# Nanobody variants against a clostridial single-stranded DNA-binding protein

The target is the single-stranded DNA-binding protein from Clostridia, possibly only one domain of it.

Target sequence: MFVNKVVILGRLTKDPELRVTQNNVPVTSFTVAVNRRFDKDNADFISCIAWRKTAEFVAKYFNKGDMISLAGSLQTGKYEKDGQVHYTTDVNVEEVYFTGSKTETTEIEKHNDIDADMSGFMPMPNDDDLPF

Starting nanobody, numbered sequentially along the chain, as is the target: QVQLQESGGGLVQAGGSLRLSCAASRSISTFMAINWYRQPPGMQRELVATIFWGGRTKYADSVKGRFTISRDRARNTVYLQMNSLKPEDTGVYYCNAERLPYSSVDVDNYWGQGTQVTVSS

Predicted structure:
Amino acid sequence: MFVNKVVILGRLTKDPELRVTQNNVPVTSFTVAVNRRFDKDNADFISCIAWRKTAEFVAKYFNKGDMISLAGSLQTGKYEKDGQVHYTTDVNVEEVYFTGSKTETTEIEKHNDIDADMSGFMPMPNDDDLPF
Amino acid sequence: QVQLQESGGGLVQAGGSLRLSCAASRSISTFMAINWYRQPPGMQRELVATIFWGGRTKYADSVKGRFTISRDRARNTVYLQMNSLKPEDTGVYYCNAERLPYSSVDVDNYWGQGTQVTVSS
Repeated sequence: MFVNKVVILGRLTKDPELRVTQNNVPVTSFTVAVNRRFDKDNADFISCIAWRKTAEFVAKYFNKGDMISLAGSLQTGKYEKDGQVHYTTDVNVEEVYFTGSKTETTEIEKHNDIDADMSGFMPMPNDDDLPF
Repeated sequence: QVQLQESGGGLVQAGGSLRLSCAASRSISTFMAINWYRQPPGMQRELVATIFWGGRTKYADSVKGRFTISRDRARNTVYLQMNSLKPEDTGVYYCNAERLPYSSVDVDNYWGQGTQVTVSS
């Protein structure tokens, strides 16, 4: 039995670009900025990679500054540069969520507050209180 | 289960303006993109304008600077403002919505019935 699952909600830091590998597999790499709960001046920058239909979907519908809600798994790797080994961690994107139903309620609030929309997806104060 | 209803088409002289409307039966904030297509007489349907869920817009080269796509979330309606109309803008204009089912990246497409735009010289 094993579990490797990541769920994040944040903003893209740049326009995703769709690439094609030598084997004609679509791929998109992008970074999601995720604000920290108690430190508004700092964000975590989460490296994400999407493949095939997911890559095409992200590249078509999302741009710099857009909120994205996704689930995936952590993938570790390494590479050598100048004789040094560098370790990487990426989220392999498995699902992208767009549940619009919360946006219907937040349209009334007149904010450019995707945070308010995303509060409906990931309630900040009470996620840590579930289940014992 | 998404219904789209276009309106605002008609006959207009060259140089004139029209505004097309597309009313949706679901909140337009739930769509990944909303498009206007047109089908000129005897030709294939072609993409005219897109508005994405985040507000970014794209236009066909033939209409850039003359057409503007916009939305009104409160009225649940998308508009195509068409200025400086030309006879070659004549055709049936279709509203198309792209909606994501819950757990897939396979986007569903919904079409309106179309509205005729005729630009006389």

The complexes described here are computer models, and every statement about how well a variant binds is a prediction drawn from them, not a measurement.

1. Consider R56S + V105G, one replacement in CDR2 and one in CDR3 of the starting nanobody. Together they are predicted to hurt binding to the target. In the template, binder Arg56 hydrogen-bonds to target Asn63 and packs against it, while Val105 sits against Lys53, Thr54 and Phe57 on a target helix. Ser56 still touches Asn63 but loses the hydrogen bond, and Gly105 has no lasting contact. The pose moves, and binder Ser104 picks up packing on Phe57. The likely reason is lost side chain: serine is much shorter than arginine, and glycine has nothing to offer a greasy surface. The two changes came together, so their shares can't be separated. The starting design remains the template.

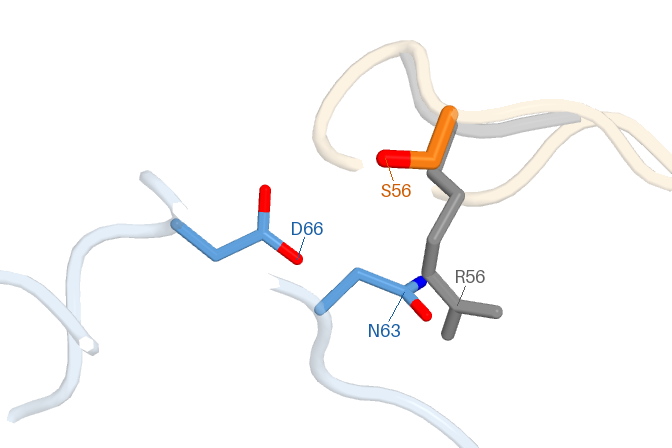
Close-up of R56S, with the old side chain in gray, the new one in orange and target residues Asn63 and Asp66 in blue. Only one of the repeated predictions is pictured each time, with dashes for its possible hydrogen bonds; only those that persist from model to model count as bonds in the text.

2. Next comes S103F, a single replacement in CDR3. Annotation: probably a worse binder, as modelled. Ser103 makes no steady contact with the target, and neither does the phenylalanine that replaces it, although the pose shifts. One plausible reading is that a large aromatic ring with no partner on the target brings a cost without a return, but the contacts themselves don't account for the drop. The template is unchanged.

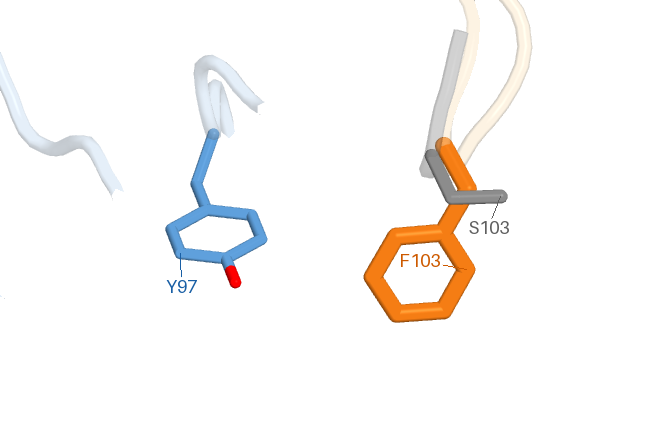
Close-up of S103F, with target residue Tyr97 drawn.

3. The variant M32L + G54N + S103F changes CDR1, CDR2 and CDR3 at once, again from the starting design. The computed verdict is beneficial. Met32 packs on target Phe57, Tyr61, Phe62 and Phe98; Leu32 keeps all of these but Phe62. Gly54 only grazes Asp66, whereas Asn54 hydrogen-bonds to both Asn63 and Asp66 and packs on the latter. Phe103 now rests on Tyr97, a contact it lacked when introduced alone. The new polar contacts at 54 are the clearest gain, and asparagine's amide suits polar neighbors such as these. Still, that is an inference from a triple change in a shifted pose. S103F by itself was predicted to be unfavorable, so the benefit probably depends on its companions. All three replacements are carried forward.

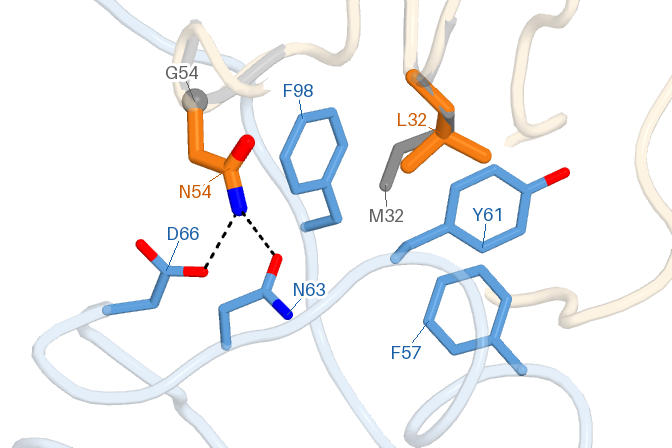
Close-up of M32L and G54N, with target residues Phe57, Tyr61, Asn63, Asp66 and Phe98 drawn.

4. A33Y puts a tyrosine in CDR1, next to Leu32. In summary, a severe setback by prediction. Ala33 has only slight contact with target Tyr61, and with tyrosine in its place the model no longer settles on a trustworthy arrangement, so there are no new contacts to interpret. Size is the natural suspect: tyrosine is far bulkier than alanine and may not fit where a small side chain sat. The template stays as it was.

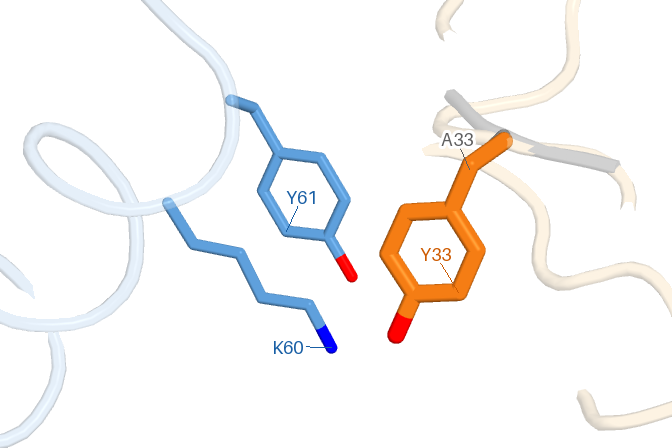
Close-up of A33Y, the variant laid onto the earlier design's pose, with target residues Lys60 and Tyr61 drawn.

5. Now take S104T, in CDR3. It is predicted to leave binding to the target about the same. Ser104 has no steady contact in this template, and Thr104 gains only a glancing one with target Val96, though the pose moves a little. Serine and threonine differ by one methyl group and share a hydroxyl, so a small effect away from the main contacts is unsurprising. The replacement is not kept.

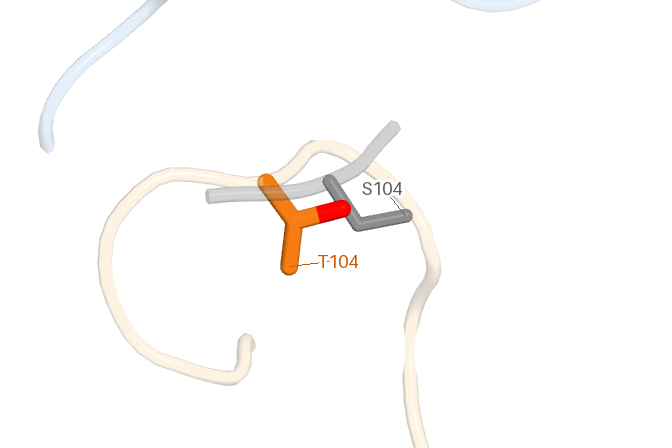
Close-up of S104T, with no target residue close enough to be drawn.

6. N54S + D106S places serine at two polar positions, in CDR2 and CDR3. Annotation: probably a worse binder, according to the model. Asn54 gives up its hydrogen bonds to target Asn63 and Asp66, leaving Ser54 with faint touches on Asp66 and Glu107. Asp106 forms a salt bridge with Lys53 on the target helix, and Ser106 has no steady contact at all. Binder Arg56 also loses a hydrogen bond to the backbone of Lys60. Serine is shorter than asparagine and, unlike aspartate, carries no charge to pair with a lysine. Either loss could matter, and this variant doesn't say which weighs more. The template holds.

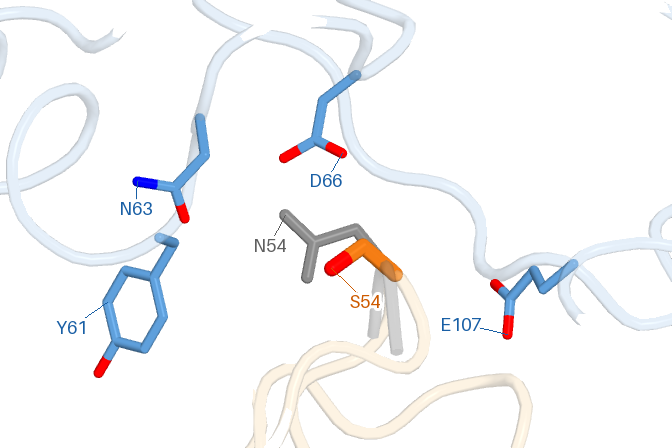
Close-up of N54S, with target residues Tyr61, Asn63, Asp66 and Glu107 drawn.

7. W53F swaps one aromatic residue for another in CDR2. Modelled and compared with the template, it gets a detrimental verdict. Trp53 packs on target Phe62, Asp66 and Phe98, and its side chain hydrogen-bonds to the backbone of Tyr61. Phe53 keeps that packing and even adds Tyr61 and Ser101, but the hydrogen bond is gone. Phenylalanine's ring has no polar group to make one, which probably explains the loss, since nothing else was changed. The tryptophan stays.

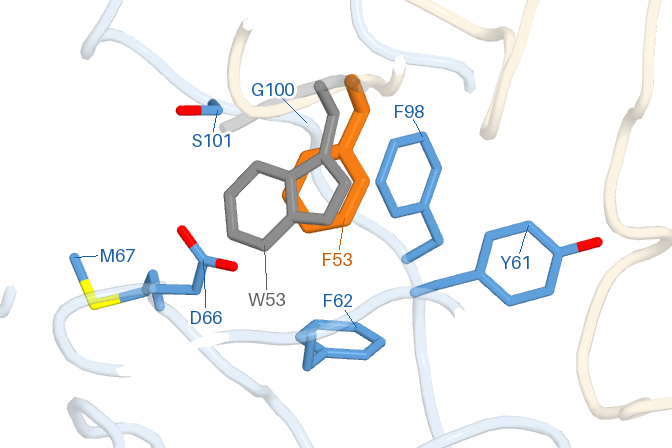
Close-up of W53F, with target residues Tyr61, Phe62, Asp66, Met67, Phe98, Gly100 and Ser101 drawn.

8. F31I + N54L + F103Y alters all three CDRs. In summary, a large setback by prediction. In the template, Phe31 lightly touches target Phe98, Asn54 hydrogen-bonds to Asn63 and Asp66, and Phe103 packs on Tyr97. The variant yields no dependable placement, so the fate of each contact is unknown. Leucine at 54 is the easiest change to fault, because it can't hydrogen-bond through its side chain to those polar residues, but the other two can't be cleared. None is kept.

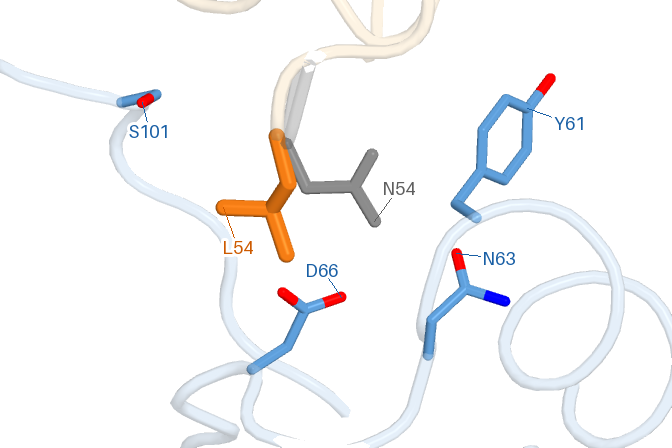
Close-up of N54L, the variant laid onto the earlier design's pose, with target residues Tyr61, Asn63, Asp66 and Ser101 drawn.

9. Consider N54H + D106H, which puts histidine at the two positions that took serine earlier. The pair is predicted to hurt binding to the target badly. His54 keeps a hydrogen bond to target Asp66 and packs on it, but loses the one to Asn63. His106 has no steady contact, so the salt bridge with Lys53 disappears, and Arg56 again loses its hydrogen bond to the Lys60 backbone. Histidine lacks the negative charge that aspartate offers a lysine. Why this pair should fare so badly, when His54 retains more than Ser54 did, isn't clear from the contacts. The template is unchanged.

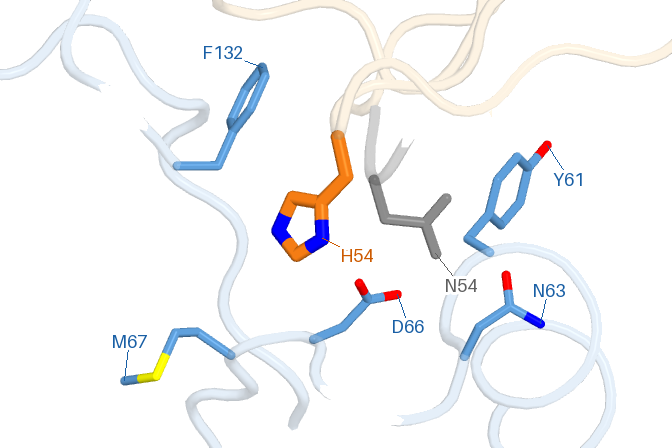
Close-up of N54H, with target residues Tyr61, Asn63, Asp66, Met67 and Phe132 drawn.

10. R26N + S29Q + F52W makes two replacements in CDR1 and one in CDR2. Annotation: probably a worse binder, as computed. Arg26 barely reaches target Asp128, and Asn26 has no steady contact. Ser29 shares a backbone-to-backbone hydrogen bond with Ser101 in a target loop; Gln29 only brushes Gly100, Ser101 and Lys102. Trp52 packs on Tyr61 just as Phe52 did. Arg56 loses its hydrogen bond to the Lys60 backbone once more. The lost backbone pairing at 29 is a reasonable explanation, perhaps because the larger glutamine disturbs the loop, but the triple change leaves this open. The template stays.

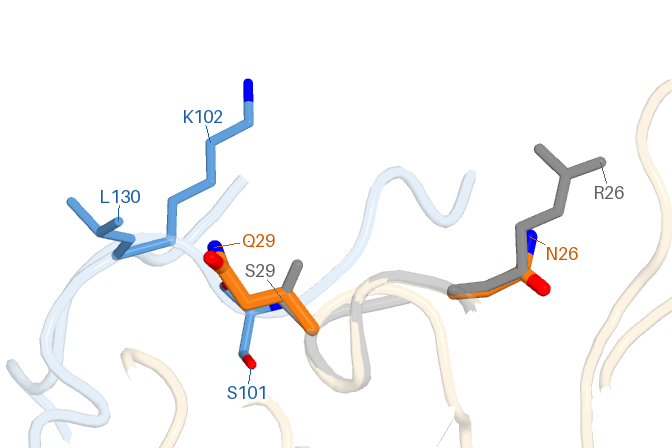
Close-up of S29Q and R26N, the old binder laid onto the new pose, with target residues Ser101, Lys102 and Leu130 drawn.

11. T30I + P101A pairs a CDR1 replacement with one in CDR3. The computed verdict is beneficial. Neither site changes its own contacts: residue 30 still grazes target Phe98 and Gly100, and residue 101 still has no steady partner. The differences lie nearby, where binder Leu100 adds packing on Tyr97 and Phe98, and Val105 adds Val96. Replacing proline with alanine may free the CDR3 backbone enough to allow this, though the pair can't prove it. Both replacements are carried forward.

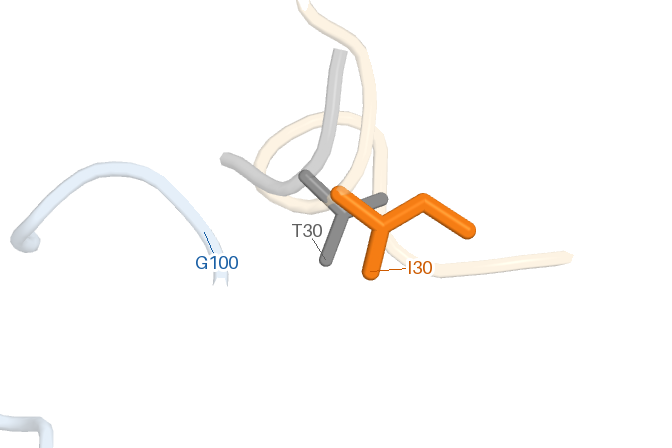
Close-up of T30I, with target residue Gly100 drawn.

12. L32P + L100F changes two greasy contact residues, in CDR1 and CDR3. In summary, a severe predicted setback. Leu32 packs on target Phe57, Tyr61 and Phe98, and Pro32 loses Phe57. Phe100 exchanges Leu100's contact with Tyr97 for one with Tyr61, while keeping Phe57 and Phe98. Farther along CDR3, Val105 loses Thr54 and Val96, and Val107 loses Phe57. Proline's rigid ring may disturb CDR1, and phenylalanine's bulk may push CDR3 aside; the pair doesn't show which does the damage. The template holds.

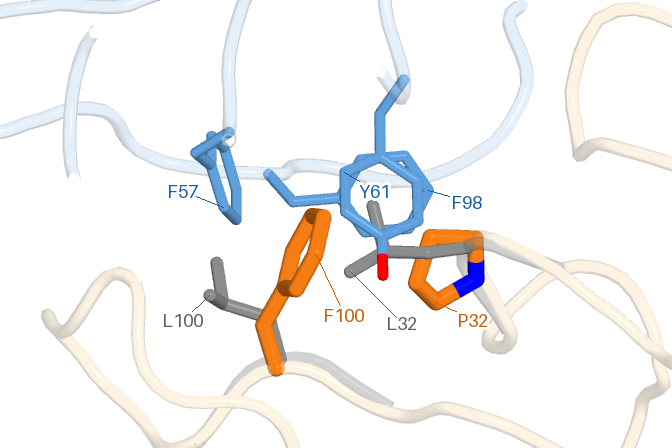
Close-up of L100F and L32P, the old binder laid onto the new pose, with target residues Phe57, Tyr61 and Phe98 drawn.

13. Now take I34T, in CDR1. It is predicted to make little difference to binding to the target. Neither Ile34 nor Thr34 has a steady target contact, so although the pose shifts, no direct interaction is won or lost at this site. The isoleucine is retained.

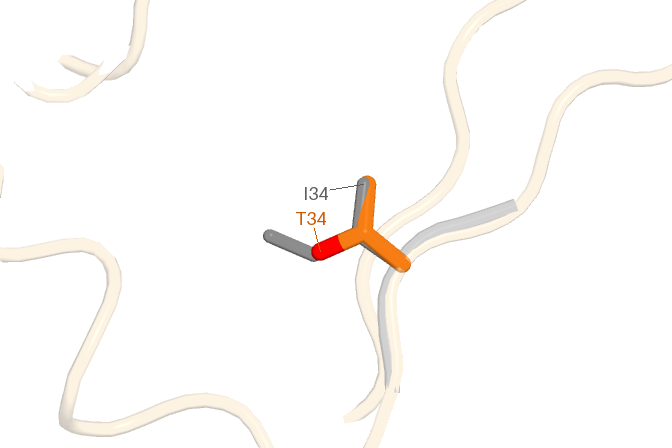
Close-up of I34T, the old binder laid onto the new pose, with no target residue close enough to be drawn.

14. S29D + A33M + D106S combines two CDR1 replacements with one in CDR3. Annotation: probably a much worse binder, by the model's account. In the template, Ser29 hydrogen-bonds through its backbone to target Ser101, Ala33 lightly touches Tyr61, and Asp106 forms its salt bridge with Lys53. The variant gives no reliable arrangement to compare. Removing the charge at 106 and adding bulk at 33 are both plausible causes, but neither is isolated. The template is unchanged.

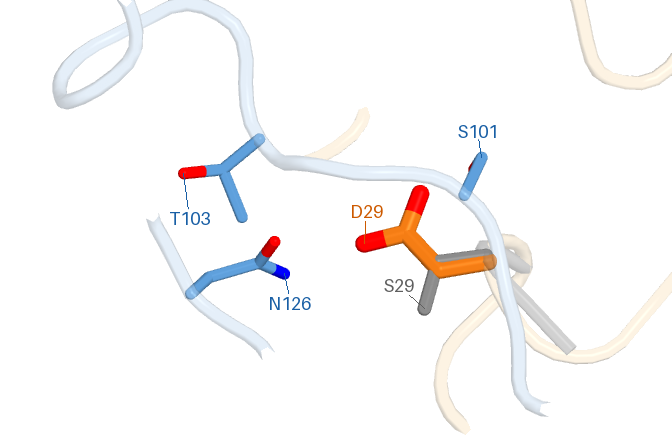
Close-up of S29D, the variant laid onto the earlier design's pose, with target residues Ser101, Thr103 and Asn126 drawn.

15. L100K replaces a greasy CDR3 residue with a long, charged one. The computed verdict is beneficial. Leu100 packs on target Phe57, Tyr97 and Phe98. Lys100 keeps only Phe57, but its side chain gains a hydrogen bond to the backbone of Val96. Val105 loses its packing on Val96, while the Ser29 side chain gains a hydrogen bond to the Ser101 backbone. Lysine's flexible chain can lie against an aromatic ring and still end in a polar group, which may more than repay the lost packing. This was a lone replacement, so the predicted gain belongs to it, and it is carried forward.

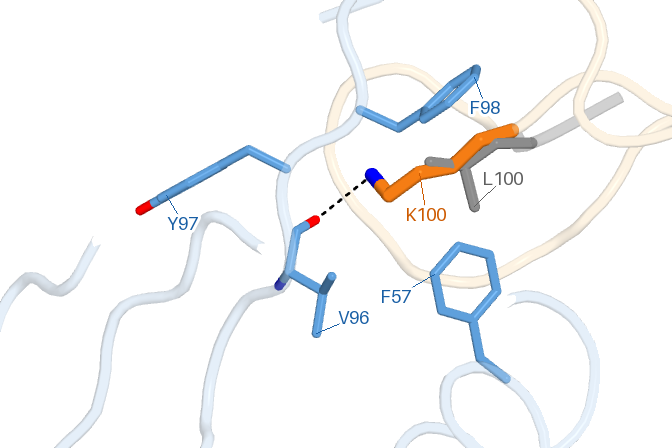
Close-up of L100K, with target residues Phe57, Val96, Tyr97 and Phe98 drawn.

This L100K variant is the overall best, and it is predicted to bind far better than the starting nanobody. It also carries M32L, G54N, S103F, T30I and P101A.

Best design: QVQLQESGGGLVQAGGSLRLSCAASRSISIFLAINWYRQPPGMQRELVATIFWNGRTKYADSVKGRFTISRDRARNTVYLQMNSLKPEDTGVYYCNAERKAYFSVDVDNYWGQGTQVTVSS

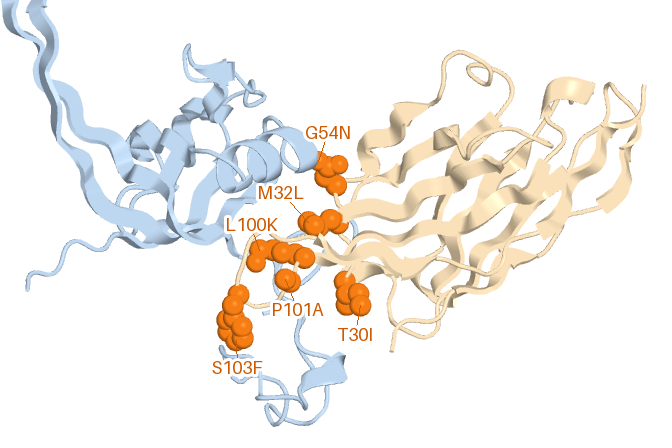
The whole final complex, with the target in pale blue, the binder in pale orange and the side chains that differ from the start shown as orange spheres.

What does this target want from a binder? The predictions favor greasy side chains over the helix face around Phe57 and Tyr61, supplied here by Leu32, Phe52, Val105 and Val107. Position 53 calls for an aromatic residue that can also hydrogen-bond; tryptophan does both, and phenylalanine alone in its place is predicted to be weaker. Position 54 favors asparagine, facing Asn63 and Asp66; serine, leucine and histidine all appeared in worse variants, though always with other changes. At 106, a negative charge facing Lys53 looks valuable, since every variant without it is predicted to be worse, again never in isolation. Position 100 favors lysine, which combines packing on Phe57 with a hydrogen bond to the Val96 backbone.

The predictions also favor keeping Arg56 near Asn63 and serine at 29 beside Ser101, with less certainty, because both were changed only in combination. Glu98, paired with Lys60, and framework Arg71 and Arg73, near Glu104, make charged contacts that were never tested and are sensibly left alone. Avoid a tyrosine at 33, and be wary of other bulk there. Treat an aromatic residue at 103 as dependent on its surroundings. Conservative changes at 34 and 104 appear to be tolerated but offer little.